# Shaping a minibinder against ribosomal protein uL29

The target is uL29, a small helical protein of the large ribosomal subunit, from Ruminiclostridium cellulolyticum.

Target sequence: MKASEIREKDIVELNKELGELKSELFKLRFQLATNQLENPMKLKDVKKSIARVKTIIREKELSGNNK

The site is almost entirely helical. One stretch presents Leu18, Leu25, Phe26, Phe30 and Ala33 among the polar Lys22, Ser23, Lys27 and Arg29, and another contributes Ile50, Lys54, Arg58 and Glu61.

Starting binder, 94 residues: SMTEKEFMKEVEREIDRKARIIAKKLLKEGRLDVSPEEIEELSDEVKPDDEDEVEDVDTDSEEFDDLYYRAWEIVFDREVNRLVPKWLEEQRAQ

All structures and outcomes here are computed, and none rests on a binding measurement. Each variant is made from, and compared with, the reference, meaning the best design so far. The starting design cannot be placed reliably on the target.

## 1. E12Q

With E12Q, predicted binding stays about the same, and the starting design remains the reference. The change removes a negative charge from binder helix 1 while keeping the side chain's size. Neither design docks convincingly, so there are no contacts to interpret.

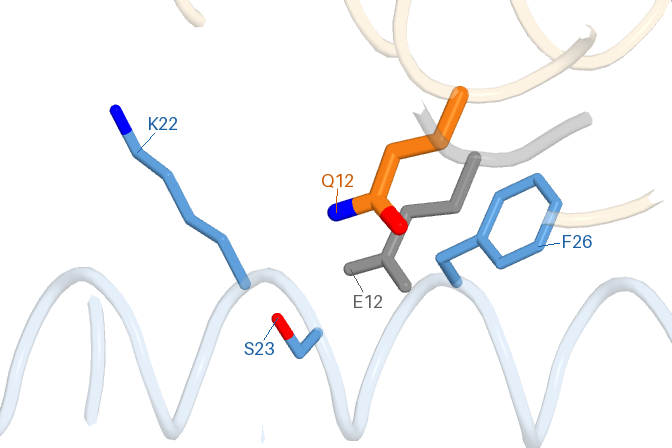
E12Q near target Lys22, Ser23 and Phe26, with the old side chain in gray, the new one in orange and target residues in blue. Only one of the repeated predictions is pictured each time, with dashes for its possible hydrogen bonds; a bond that most other predictions lack is treated as absent in the text.

## 2. F7Y+Y69T

F7Y+Y69T is a poorer predicted binder and is dropped. It adds a hydroxyl to a ring in binder helix 1 and puts a small, β-branched residue in place of an aromatic one in helix 4. With no dependable placement before or after, neither change can be singled out.

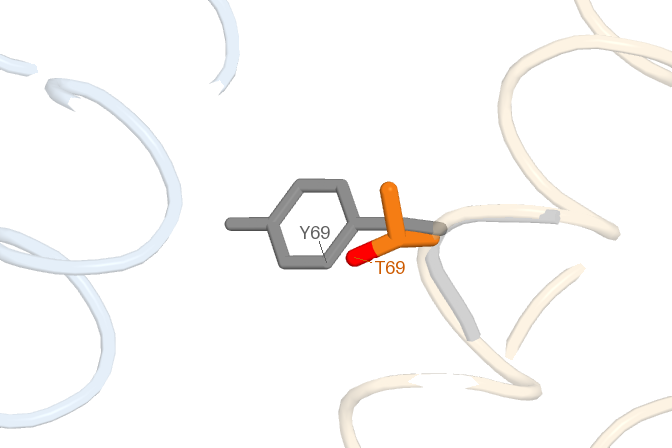
Y69T, with the old binder overlaid on the new pose and no target residue near enough to draw.

## 3. E73W+F76H

The pair E73W+F76H gives a poorer predicted binder, leaving the reference as it is. On helix 4, an acid becomes a bulky indole and a phenyl ring becomes a more polar imidazole. The binder's position is still uncertain, so contacts cannot explain the decline.

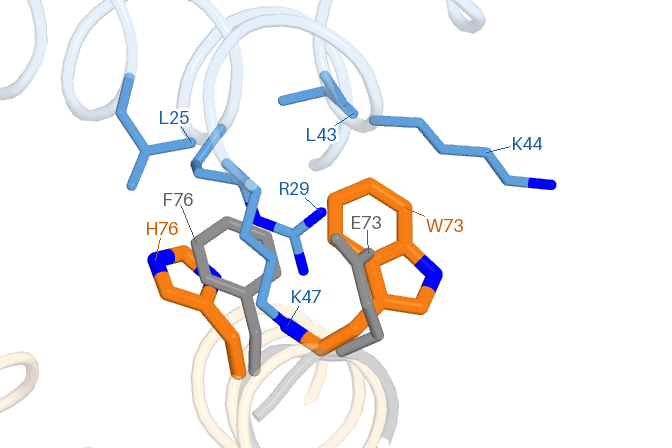
E73W+F76H near target Leu25, Arg29, Leu43, Lys44 and Lys47, with the old binder overlaid on the new pose.

## 4. Y69W

With Y69W the modelled interface improves slightly, and this variant becomes the reference. The binder now takes up a defined position, with Trp69 of helix 4 resting against target Leu25 and Ile50. An indole offers more nonpolar surface than tyrosine's ring, which may help it settle on these aliphatic side chains.

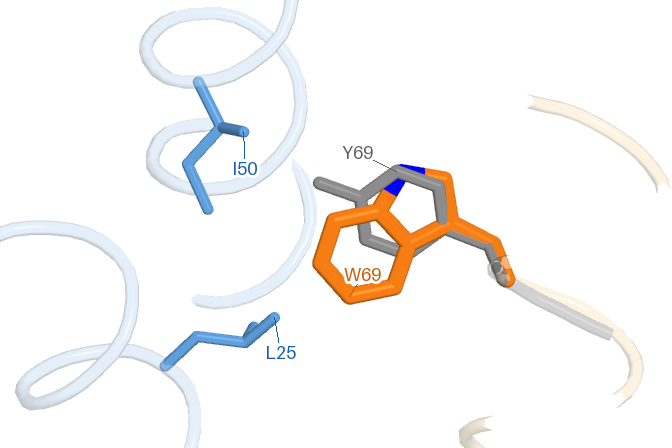
Y69W beside target Leu25 and Ile50, with the old binder overlaid on the new pose.

## 5. F7L+E62P

F7L+E62P makes the modelled interface deteriorate and is set aside. Neither binder Phe7 nor Glu62 touches the target consistently in the reference, yet the variant loses its defined placement. Proline may disturb the start of helix 4, or leucine may alter packing around helix 1, but the two effects are not separated.

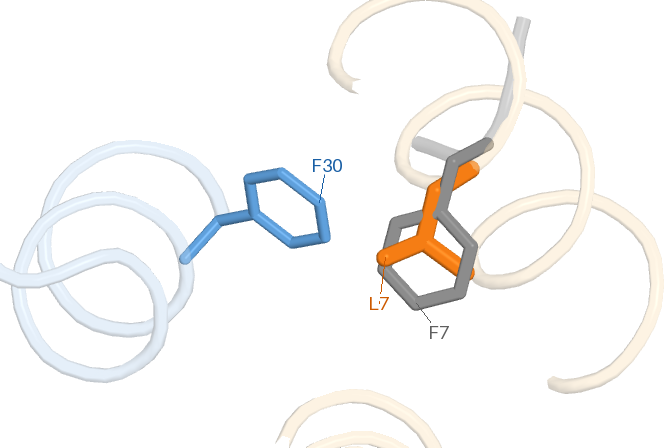
F7L near target Phe30, with the old binder overlaid on the new pose.

## 6. M8F

M8F is a slightly better predicted binder and takes over as the reference. Met8 in binder helix 1 lies against target Phe26 and Phe30, and Phe8 keeps the same partners. Packing between aromatic rings could account for the small gain.

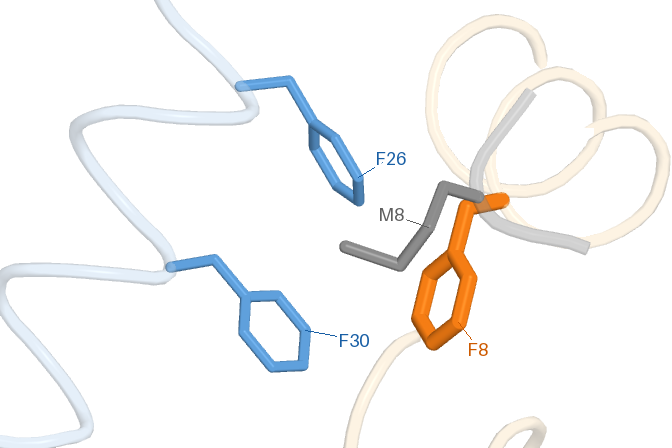
M8F beside target Phe26 and Phe30.

## 7. V11L

The modelled interface improves with V11L, which is carried forward. Both valine and leucine at this helix 1 position meet target Phe26. Leucine reaches farther and is more comfortable in a helix, so it probably makes better use of an existing contact.

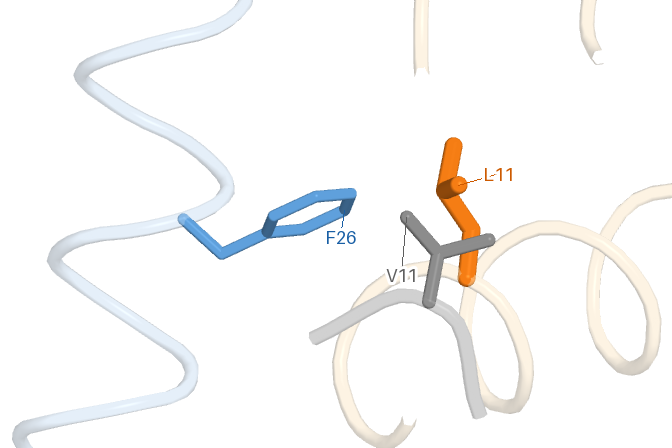
V11L beside target Phe26.

## 8. F8M+F76L

F8M+F76L is a far better predicted binder and becomes the reference. The restored Met8 keeps target Phe26 and Phe30 and also reaches Lys27. On helix 4, Phe76 lies against target Phe26, Arg29 and Phe30, whereas the smaller Leu76 leaves Phe30 free.

The binder shifts, bringing its Glu4, Phe7 and Leu11 onto target Phe30. In exchange, binder Glu12 gives up its packing on target Ser23 and a hydrogen bond to that residue's backbone, and binder Asp60 leaves target Arg58. Less bulk at position 76 may let helix 1 close around Phe30, although neither change is tested alone in this background and the gain belongs to the pair.

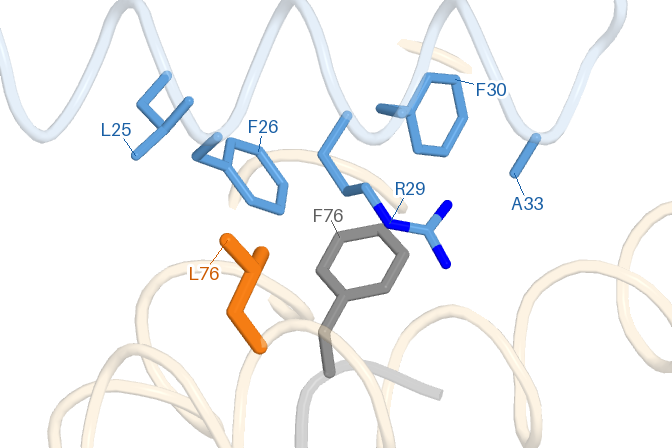
F76L among target Leu25, Phe26, Arg29, Phe30 and Ala33.

## 9. Y68D+N81D

Y68D+N81D leaves predicted binding essentially level and is not kept. Both changes lie in helix 4. Tyr68 hydrogen-bonds to target Lys22, which the shorter Asp68 only grazes, while Asp81 turns Asn81's hydrogen bond with target Arg29 into a salt bridge. Binder Leu76 also picks up target Leu25, and binder Glu62 stops packing against target Arg58. The gains and losses may simply cancel.

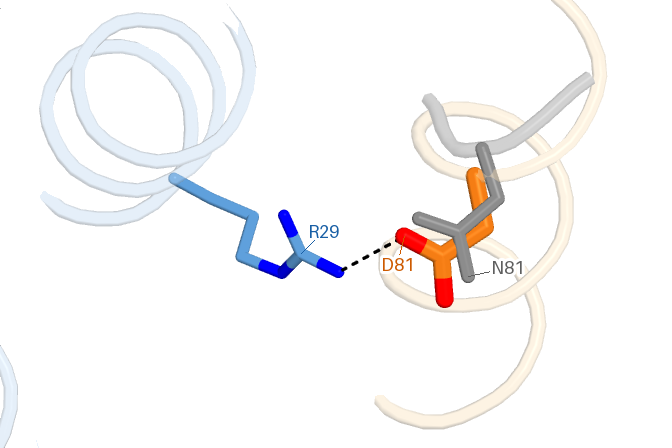
N81D beside target Arg29.

## 10. D65S

D65S makes no appreciable difference to the modelled interface, so the reference stands. Asp65 in helix 4 only brushes target Lys54, and serine holds no persistent contact, so there seems little to lose. Binder Asp66 and Glu73 gain salt bridges to target Arg58 and Lys47, respectively, while binder Leu11 slips off target Phe30, with no net benefit.

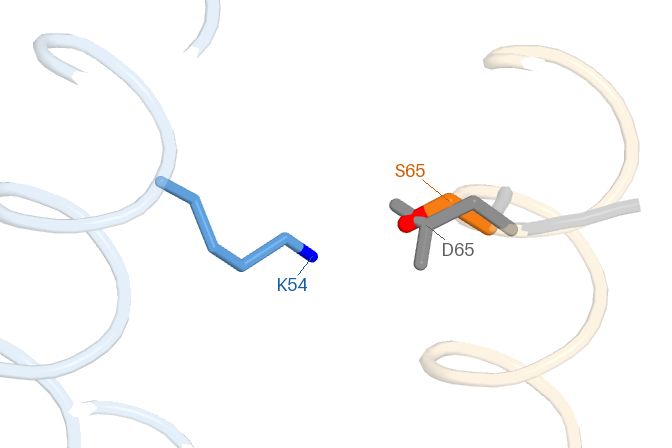
D65S near target Lys54.

## 11. E12K

E12K is about as good a predicted binder as the reference, which stays. Glutamate and lysine at this helix 1 position both hydrogen-bond to target Ser23 and lie against Phe26, and lysine adds packing on Ser23. Binder Tyr68 gains packing with target Lys22, while binder Leu11 loses target Phe30. Tolerance of a charge reversal suggests that charge matters little here.

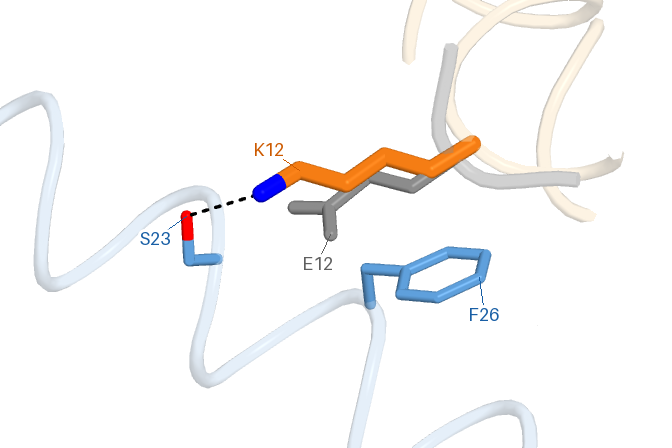
E12K beside target Ser23 and Phe26.

## 12. V80W

With V80W the modelled interface deteriorates sharply, and the change is discarded. Val80 in helix 4 sits against target Arg29, and with tryptophan there the binder can no longer be placed reliably. The likely reason is that an indole cannot fit the space valine occupies and wedges the surfaces apart.

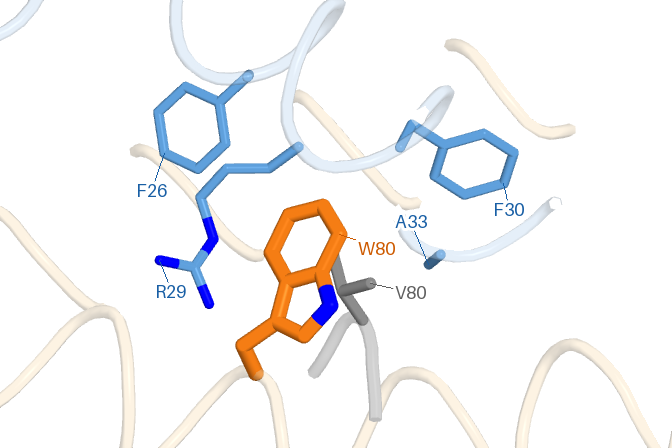
V80W near target Phe26, Arg29, Phe30 and Ala33.

## 13. E62V

Predicted binding holds steady with E62V, which is not adopted. At the start of helix 4, valine leans on target Arg58 as glutamate does, while at the far end binder Val84 loses target Ala33. The negative charge appears dispensable, even beside an arginine.

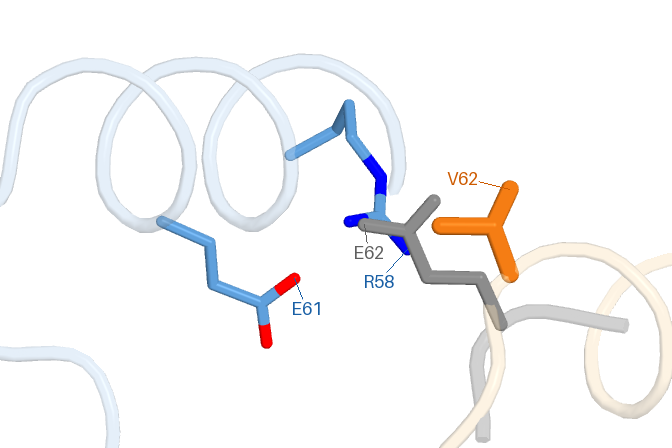
E62V near target Arg58 and Glu61.

## 14. E14L+E73M

E14L+E73M yields a better predicted binder, and both changes enter the reference. Glu73 in helix 4 has no stable partner on the target, but Met73 reaches target Leu25 and Ile50. Position 14 in helix 1 makes no lasting target contact as either residue, and binder Leu11 loses target Phe30.

A flexible, nonpolar methionine suits that aliphatic patch and is the visible explanation. Leu14 could also help by stabilizing the binder, however, and no variant separates the two.

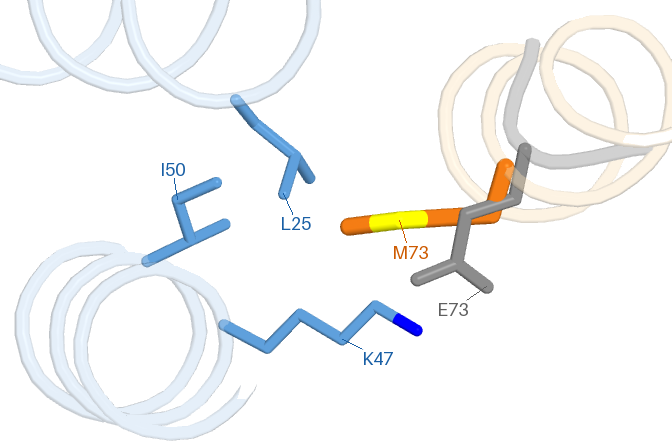
E73M near target Leu25, Lys47 and Ile50.

## 15. W72Q

After W72Q, predicted binding is little changed, and the reference keeps its tryptophan. Trp72 in helix 4 covers target Lys22, Leu25 and Phe26, whereas glutamine retains only Lys22. Binder Asp16 gains a salt bridge to that lysine, and binder Met8 loses target Lys27. The new bridge may compensate, but the contacts do not fully explain why losing this packing costs so little.

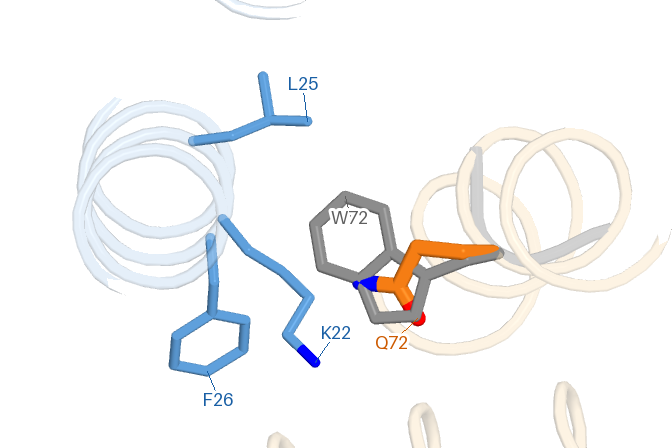
W72Q beside target Lys22, Leu25 and Phe26.

## 16. E12F

E12F comes out about even in predicted binding and is not carried forward. In the current reference, Glu12 of helix 1 touches target Phe26, and phenylalanine extends that to Lys22 and Ser23. Taken with the glutamine and lysine variants, this suggests a permissive position where extra contact earns little.

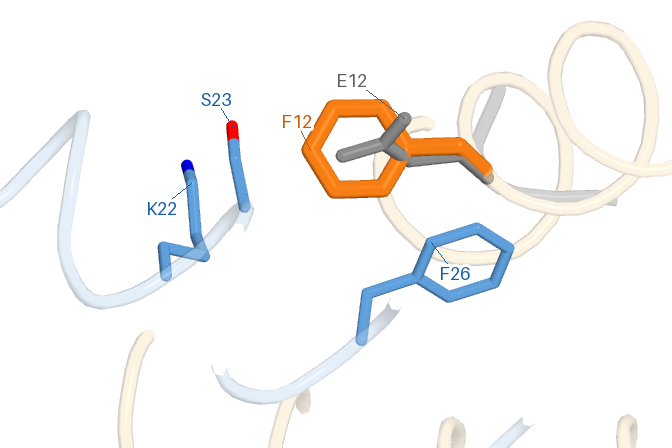
E12F beside target Lys22, Ser23 and Phe26.

## The final design and what the target favors

The best design is variant 14, a far better predicted binder than the start, with a confidently modelled interface. It carries V11L+E14L+Y69W+E73M+F76L, and position 8 is back to methionine.

Final sequence: SMTEKEFMKELERLIDRKARIIAKKLLKEGRLDVSPEEIEELSDEVKPDDEDEVEDVDTDSEEFDDLYWRAWMIVLDREVNRLVPKWLEEQRAQ

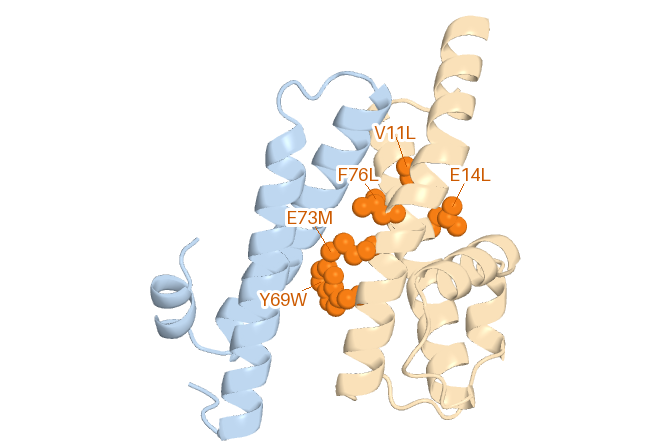
The final complex, with the target in pale blue, the binder in pale orange and side chains that differ from the start as orange spheres.

The predictions favor nonpolar side chains over two neighboring target patches. Target Phe26 and Phe30 are covered by binder Glu4, Phe7, Met8, Leu11, Glu12 and Ile15 from helix 1, with Trp72, Leu76 and Val84 from helix 4. Leucine is preferred to valine at 11, and Met8 with Leu76 is strongly preferred to phenylalanine at both. At the aliphatic patch, binder Trp69 ends up against target Leu18 and Ile50 along with Lys22 and Lys54, and binder Met73, favored together with Leu14, covers target Leu25 and Ile50.

Polar partners border this core. Target Arg29 takes a salt bridge from binder Asp77 and a hydrogen bond from Asn81, and rests against the compact Val80. Binder Glu62, Asp65 and Tyr68 pair with target Arg58, Lys54 and Lys22, respectively. The changes tried at binder positions 12, 62, 65 and 72, and jointly at 68 and 81, leave predicted binding about level, except in the variant containing Pro62.

Above all, the predictions argue against a residue as bulky as tryptophan at 80. They also disfavor F7Y+Y69T, E73W+F76H and F7L+E62P, each judged only as a pair. What they favor is hydrophobic side chains sized to the available space, with no clear reward for simply adding salt bridges.